Engineer: How can a small protein grip a surface where charged and polar side chains are mixed with scattered hydrophobic ones? The site is on a putative pterin-4-alpha-carbinolamine dehydratase from Thermoactinomycetaceae.

Target sequence: MKLKPEEIEARLCDFPEWSQQNGKMTRIFRFDTYLDGVRFVQRTADIAEELNHHPDMLLSYGQVEVSVTTHDAGGITEKDFELAHRIEEAG

Starting minibinder: GEEEPRIEEVEQDGKYVLVRAKNVKKGSSVAVYRRNEDEKEWTEVREIEVTSDGDITFRFRNPEPRDFKIKVEIIPEQQ

The predicted pose of the binder on its target:
């Protein structure tokens, strides 16, 4: 179920490194090396498969931009916050 | 106008700070600074990179929920 704006804002207090940008929760994870970013992408992909909920990831030198949303709901849902929580444990 | 990046809202409600910015550009950042009453310098306490054009919202916990001054700036993308 798509969350209302006030619900998203309330939940963001527990996710201070994330922001809401254009219907998606977004965070940039930074790494000393390109290959550490690759390893993070792999760990995140494993989590996504386990939860059957997948983020967009943009790998660049020294960082991975992670964006999560629930396309079927047209916005952010509780599944996005669950995924974000699990991703933080991997980074 | 509505095309210029701007800080729309900075709310401090006890221990939480909410920031909303409008019309921000990919590659820019929104930075939050705090200053204690007995200090002269601003300390950056949060910076969020804008990853797509549009609006951005974020919230964080201010661990000292007193009457500190808060300043929020949009930092444009360096080329």
């Amino acid at each position: 179920m798509k969350l209302k704006p006030e619900e998203i804002e309330a939940r963001l207090c527990d996710f201070p490194e994330w922001s809401q940008q254009n219907g998606k929760m977004t965070r940039i994870f930074r790494f000393d090396t390109y290959l550490d970013g690759v390893r993070f992408v792999q760990r995140t992909a494993d989590i996504a498969e386990e939860l059957n909920h997948h983020p967009d990831m943009l790998l660049s030198y020294g960082q991975v931009e992670v964006s999560v949303t629930t396309h079927d709901a047209g916005g952010i849902t509780e599944k996005d916050f669950e995924l974000a929580h699990r991703i933080e444990e991997a980074g | 106008g509505e095309e210029e990046p701007r800080i729309e809202e900075v709310e401090q409600d006890g221990k939480y700070v909410l920031v909303r910015a409008k019309n921000v550009k990919k590659g820019s950042s929104v930075a939050v600074y705090r200053r204690n009453e007995d200090e002269k310098e601003w300390t950056e306490v949060r910076e969020i990179e804008v990853t797509s054009d549009g609006d951005i919202t974020f919230r964080f916990r201010n661990p000292e929920p007193r009457d500190f001054k808060i300043k929020v700036e949009i930092i444009p993308e360096q080329q």

Analyst: In the starting model, binder Thr57 pairs backbone to backbone with target Gln20, and neighbouring side chains add packing and salt bridges. All structures and changes in binding here are computed, not measured. Each candidate carries mutations in the binder and is compared with the parent sequence, the best design so far.

Engineer: Does p.Arg46Asn with p.Ile48Val reduce binding to the target?

Analyst: Yes, it is predicted to, so the parent stays. Binder Arg46 forms a salt bridge with target Glu17, while Ile48 only grazes the target. Neutral asparagine cannot keep that charge pair, but the candidate has no reliable docked structure, so the cause is uncertain.

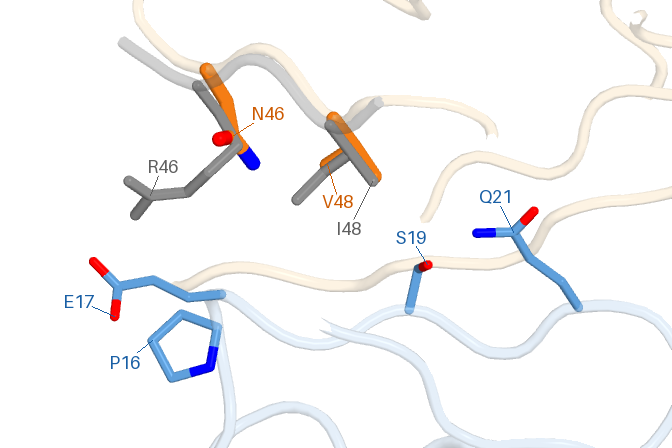
Mutations p.Arg46Asn and p.Ile48Val near target Pro16 and Glu17, with old side chains gray, new ones orange and target residues blue. In every panel, a dashed line is a polar contact in that particular model; the text follows the consensus of the predictions, so the two can differ.

Engineer: After p.Ile48Tyr, p.Thr51His and p.Phe60Ile, how well does this binder bind?

Analyst: Less well, the prediction suggests. Binder Thr51 hydrogen-bonds to target Gln21 and nestles against target Thr26, Ile28 and Glu65, while binder Phe60 meets target Pro16. Histidine may be too bulky for the threonine's niche, though the new contacts are unresolved.

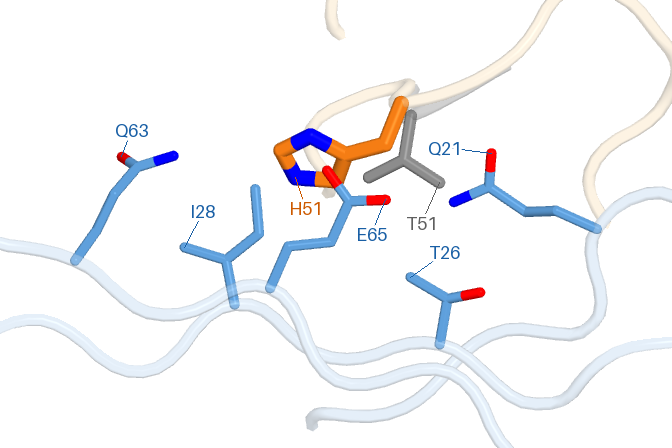
Mutation p.Thr51His, overlaid on the parent's pose, near target Gln21, Thr26 and Ile28.

Engineer: Is the p.Tyr16Phe, p.Arg46Leu and p.Arg59Gln variant predicted to bind more strongly?

Analyst: No, it appears to bind more weakly, without a clear placement. In the parent, Tyr16 and Arg59 rest on target Cys13, and Arg59 also touches target Leu12 and hydrogen-bonds to target Glu9's backbone. Removing two positive charges near acidic residues might contribute.

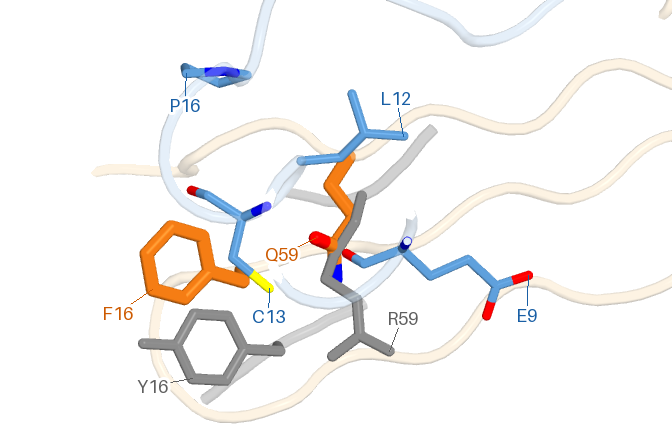
Mutations p.Arg59Gln and p.Tyr16Phe near target Glu9, Leu12 and Cys13.

Engineer: How would you describe the impact of p.Ile48Val with p.Ile56His?

Analyst: Negative, by prediction. Binder Ile56 lies against target Ser19 and Gln21, beside the paired backbones. A polar ring may cover that strand less snugly than isoleucine, but no dependable model shows it.

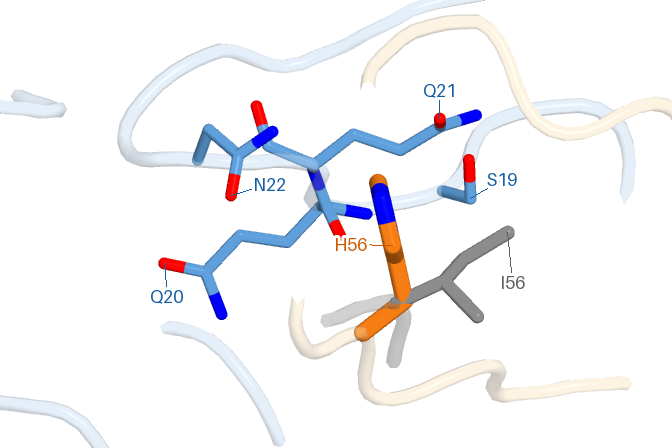
Mutation p.Ile56His, overlaid on the parent's pose, near target Ser19 and Gln21.

Engineer: Does p.Asp55Ala with p.Ile56Thr reduce binding?

Analyst: Yes, computed binding falls and the docking becomes uncertain. Binder Asp55 only brushes target Gln20 through Asn22. Threonine keeps isoleucine's branching but is smaller and more polar, so branching alone may not suffice at binder position 56.

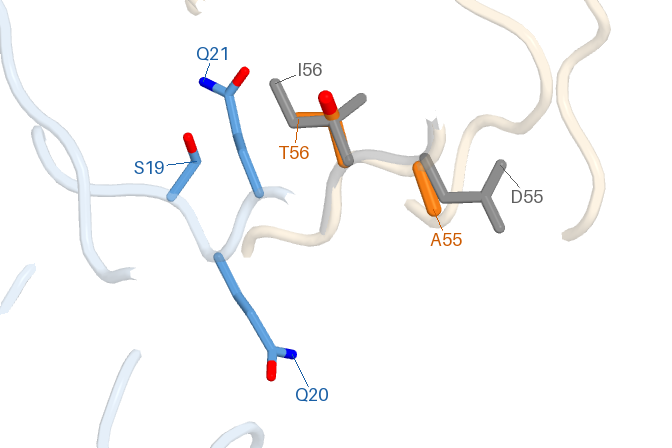
Mutations p.Ile56Thr and p.Asp55Ala near target Ser19, Gln20 and Gln21.

Engineer: After p.Arg46Glu, p.Val50Ala and p.Ile56Phe, how well does it bind?

Analyst: It is expected to bind less well, and its position is unclear. Binder Val50 hardly reaches target Gln21. Glutamate at 46 could repel target Glu17, and phenylalanine at 56, though hydrophobic, may be the wrong shape.

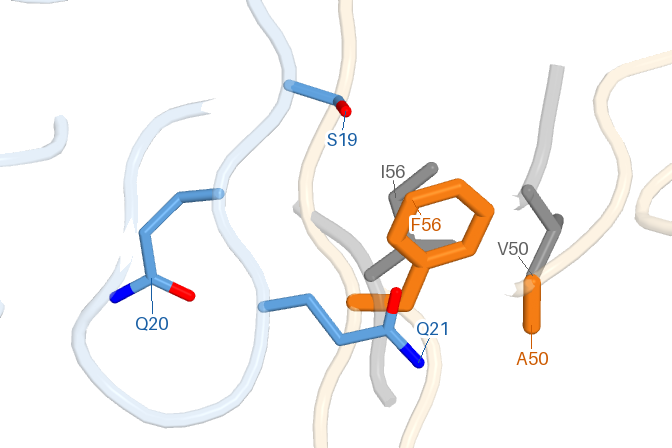
Mutations p.Ile56Phe and p.Val50Ala near target Ser19 and Gln21.

Engineer: Is the p.Val50Ile, p.Gly54Ile and p.Asp55Glu variant predicted to bind more strongly?

Analyst: No, more weakly, with no trustworthy complex. All three original residues make only glancing contact, so the contacts don't explain it. Possibly the binder loop beside target Asn22 needs glycine's flexibility.

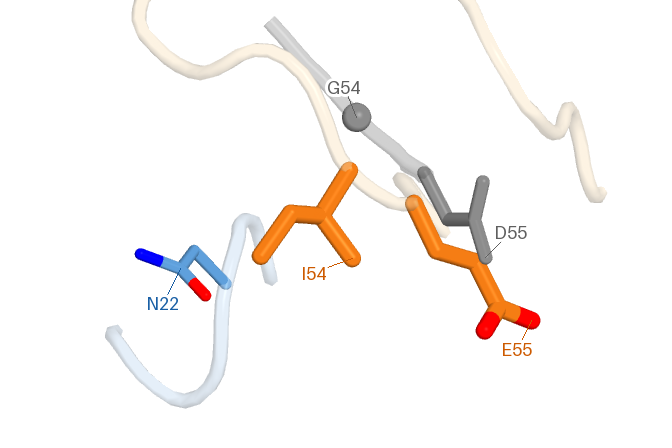
Mutations p.Asp55Glu and p.Gly54Ile near target Asn22.

Engineer: What impact do p.Ile48Lys and p.Ile56Glu have?

Analyst: A negative one, in the prediction. Both replace hydrophobic binder residues facing target Ser19 with charged ones. Partly burying a charge costs favorable interactions with water, which could matter here, although the new arrangement is unresolved.

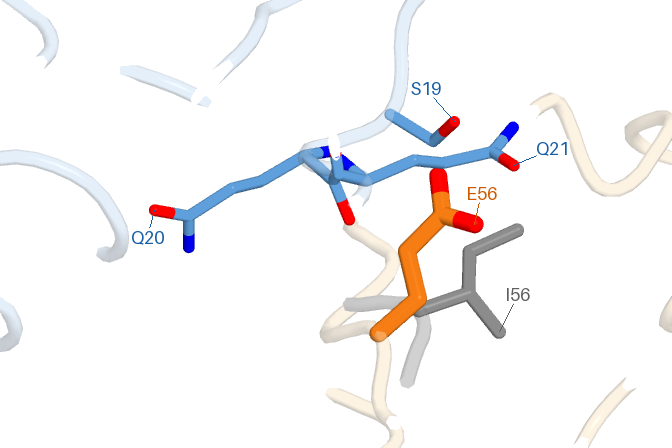
Mutation p.Ile56Glu, overlaid on the parent's pose, near target Ser19 and Gln21.

Engineer: Do p.Tyr16Phe, p.Arg46Asp and p.Ile56Ala reduce binding?

Analyst: Yes, modelled binding drops, again without convincing docking. Aspartate puts a negative charge near target Glu17, and alanine offers little to cover target Ser19 and Gln21. The recurring losses implicate binder Ile56, but it never changes alone.

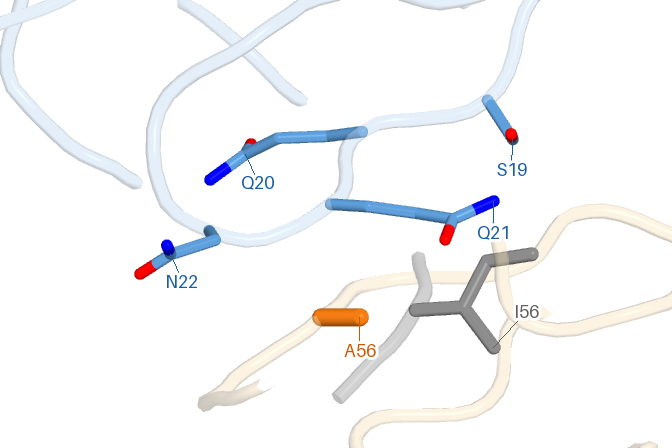
Mutation p.Ile56Ala near target Ser19 and Gln21.

Engineer: After p.Ile48Val, p.Phe58Lys and p.Pro65Asp, how well does it bind?

Analyst: Less well, according to the prediction, and no clear placement emerges. Binder Phe58 leans on target Ser19, whereas binder Pro65 makes no lasting contact. Exchanging the ring for a flexible, charged chain plausibly loosens the packing.

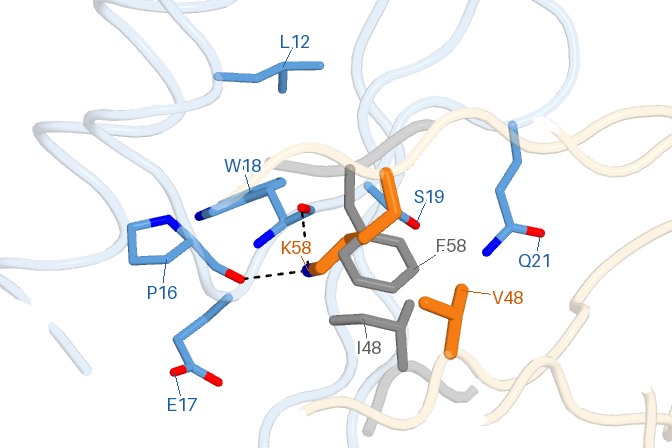
Mutations p.Phe58Lys and p.Ile48Val near target Pro16, Trp18 and Ser19.

Engineer: Is the p.Leu18Lys and p.Asp55Tyr variant predicted to bind more strongly?

Analyst: No, it appears comparable, so the parent stays. Binder Lys18 keeps leucine's packing on target Glu9 and adds a salt bridge, but binder Arg20 loses its own bridge to that glutamate. Binder Tyr55 gains packing and backbone hydrogen bonding with target Asn22. One bridge seems simply to replace another, and the added contacts bring no clear benefit.

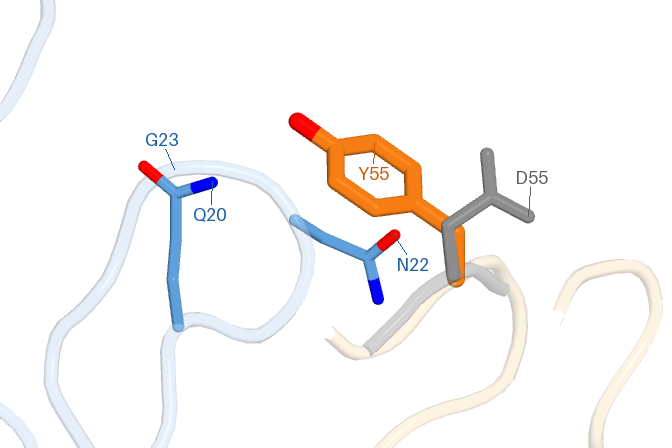
Mutation p.Asp55Tyr near target Gln20, Asn22 and Gly23.

Engineer: How would you describe the impact of p.Arg20Tyr, p.Val50Leu and p.Phe58Tyr?

Analyst: Negative, as computed, with the complex poorly defined. Tyrosine cannot reproduce binder Arg20's salt bridge to target Glu9, and this time no lysine stands in. The added hydroxyl at binder position 58 might also fit badly near target Ser19.

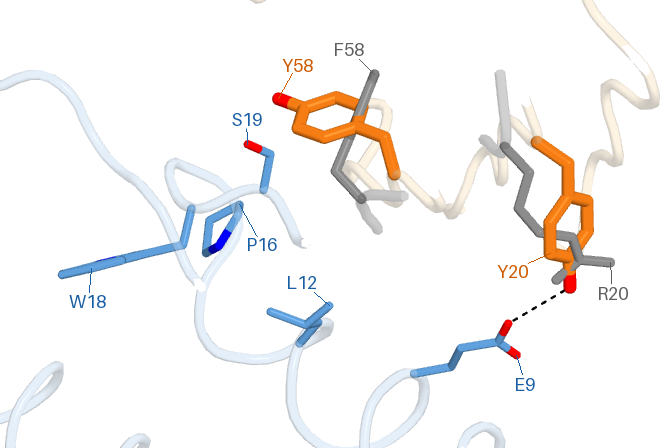
Mutations p.Phe58Tyr and p.Arg20Tyr near target Glu9, Trp18 and Ser19.

Engineer: Does p.Arg20Phe with p.Phe58Leu reduce binding?

Analyst: Yes, that is the prediction, though the new contacts are unknown. Target Glu9 again loses its positive partner, and leucine offers target Ser19 less surface than phenylalanine. Either could be responsible.

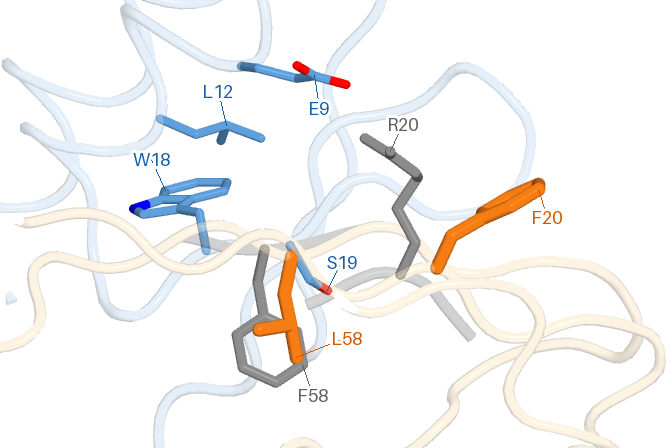
Mutations p.Phe58Leu and p.Arg20Phe near target Glu9 and Ser19.

Engineer: After p.Glu49Asp and p.Phe60Tyr, how well does it bind?

Analyst: Far better, by prediction, and this becomes the parent sequence. Binder Asp49 keeps glutamate's contacts: a backbone hydrogen bond to target Gln21, packing on target Ile28 and a salt bridge to target Arg30. Binder Tyr60 lacks phenylalanine's steady contact with target Pro16. The shorter acid might hold its bridge with less flexibility, but the contacts don't explain the gain, and neither mutation is isolated.

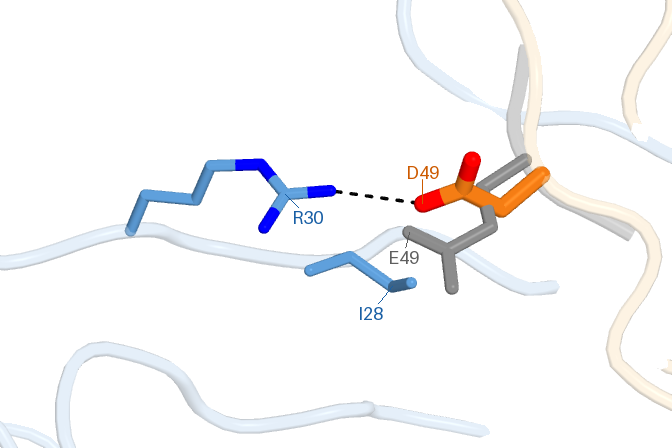
Mutation p.Glu49Asp near target Ile28 and Arg30.

Engineer: Is the p.Glu9Lys, p.Thr51Val and p.Ser52Thr variant predicted to bind more strongly?

Analyst: Yes, it appears to, and all three carry forward. Binder Val51 loses threonine's side-chain hydrogen bond to target Gln21 but keeps the backbone one. It still touches target Thr26 and Glu65 and regains target Ile28, suggesting that a compact hydrophobic group suits this niche. Binder Thr52 packs against target Asn22 where serine hydrogen-bonded. Binder position 9 has no steady contact before or after.

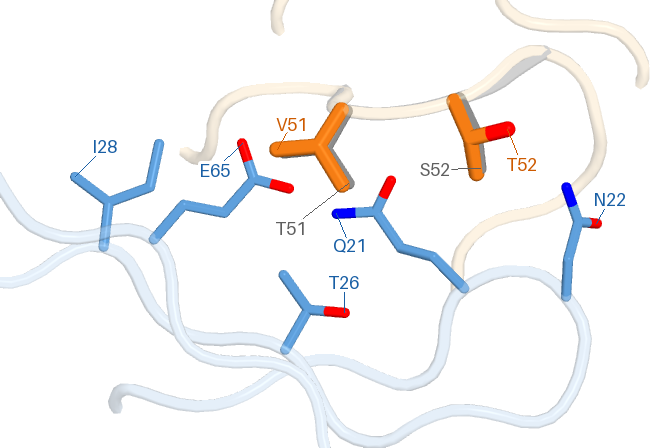
Mutations p.Thr51Val and p.Ser52Thr near target Gln21, Asn22 and Ile28.

Engineer: What is the impact of p.Leu18Val, p.Arg46Asn and p.Phe58Leu?

Analyst: Strongly negative in the prediction, with no reliable docking. In this parent, Arg46 hydrogen-bonds to target Pro16's backbone and packs against target Glu17. Binder Leu18 meets target Glu9, and binder Phe58 meets target Ser19. All three shrink, which may leave gaps.

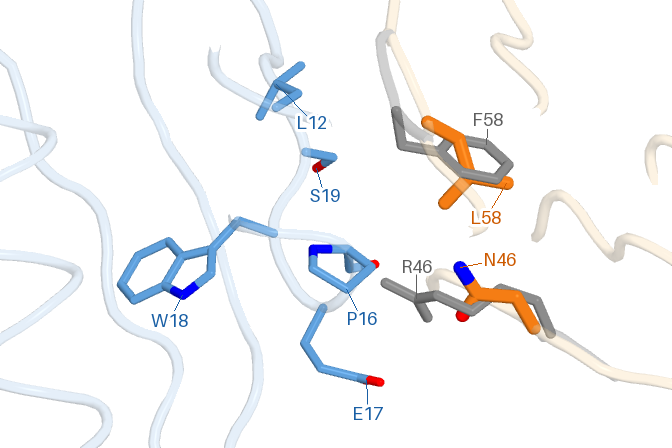
Mutations p.Arg46Asn and p.Phe58Leu, overlaid on the parent's pose, near target Pro16, Glu17 and Ser19.

Engineer: Do p.Leu18Val, p.Asn36Asp and p.Arg46Asn reduce binding?

Analyst: Yes, predicted binding falls sharply and the placement is again doubtful, even with binder Phe58 intact. Binder Asn36 has no steady target contact, so suspicion falls on the two mutations shared with the previous candidate. Valine may be too short to reach target Glu9.

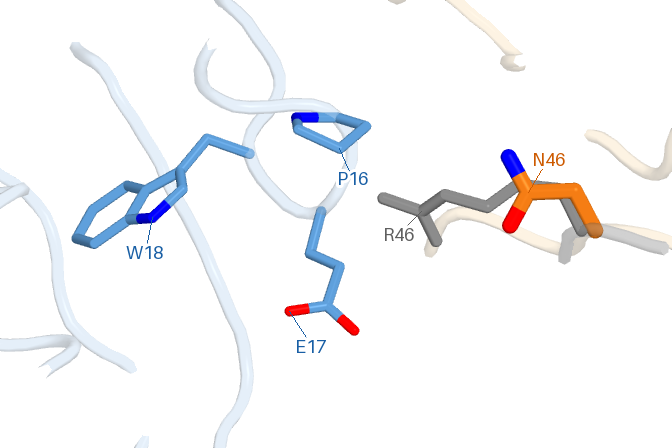
Mutation p.Arg46Asn near target Pro16, Glu17 and Trp18.

Engineer: After p.Tyr16Lys, p.Arg46Asn and p.Arg59Gly, how well does it bind?

Analyst: It is predicted to bind better and becomes the parent. Binder Lys16 packs on target Cys13 as tyrosine did. Binder Asn46 keeps the hydrogen bond to target Pro16's backbone, while binder Ile48 takes over packing on target Glu17. Binder Gly59 gives up arginine's hydrogen bond and most of its packing, but binder Arg61 gains a salt bridge with target Asp14, perhaps compensating. Asparagine is thus tolerated at 46 here, which makes p.Leu18Val the likelier cause of the two preceding losses.

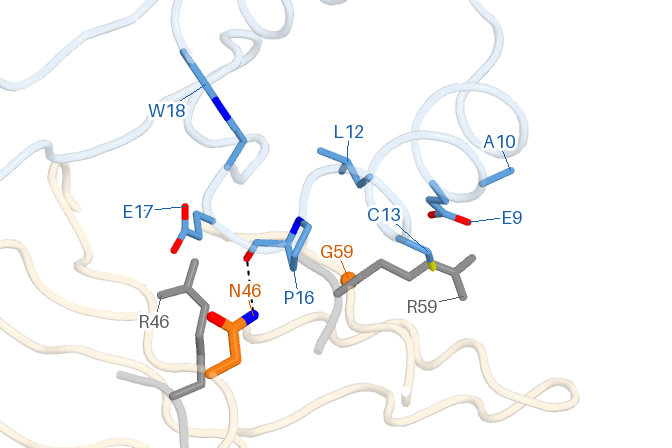
Mutations p.Arg59Gly and p.Arg46Asn near target Leu12, Cys13, Pro16 and Glu17.

Engineer: Which design is best overall?

Analyst: That last candidate, which has a confidently modelled interface and is predicted to bind far better than the start.

Final sequence: GEEEPRIEKVEQDGKKVLVRAKNVKKGSSVAVYRRNEDEKEWTEVNEIDVVTDGDITFGYRNPEPRDFKIKVEIIPEQQ

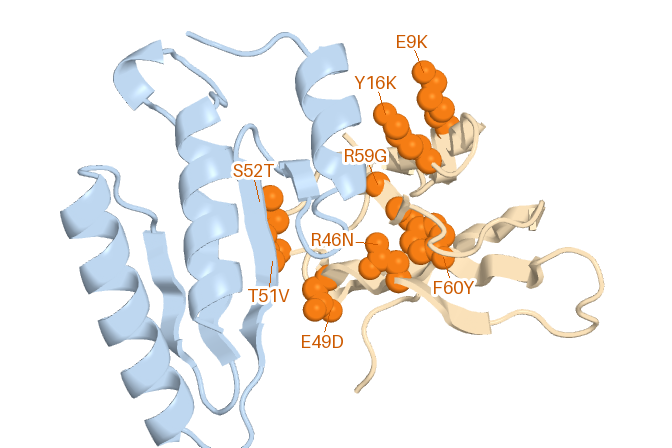
The final complex, with the target pale blue, the binder pale orange and side chains that differ from the start as orange spheres.

Engineer: What does this target want from a binder?

Analyst: The predictions favor backbone pairing between binder Thr57 and target Gln20, flanked by hydrophobic Ile56 and Phe58 over target Ser19 and Gln21. They favor a short acid at binder position 49 for target Arg30, and compact valine at 51 against target Thr26, Ile28 and Glu65. Along the target helix, they favor binder Arg20 and Leu18 at target Glu9, binder Lys16 at target Cys13, and binder Arg61 at target Asp14. Binder Asn46 supplies a hydrogen bond at target Pro16, with binder Ile48 covering target Glu17.

They disfavor replacing binder Ile48, Ile56 or Phe58, shortening Leu18, putting an acid at 46, or leaving target Glu9 without a positive partner. Because every candidate combines mutations, each preference remains an inference.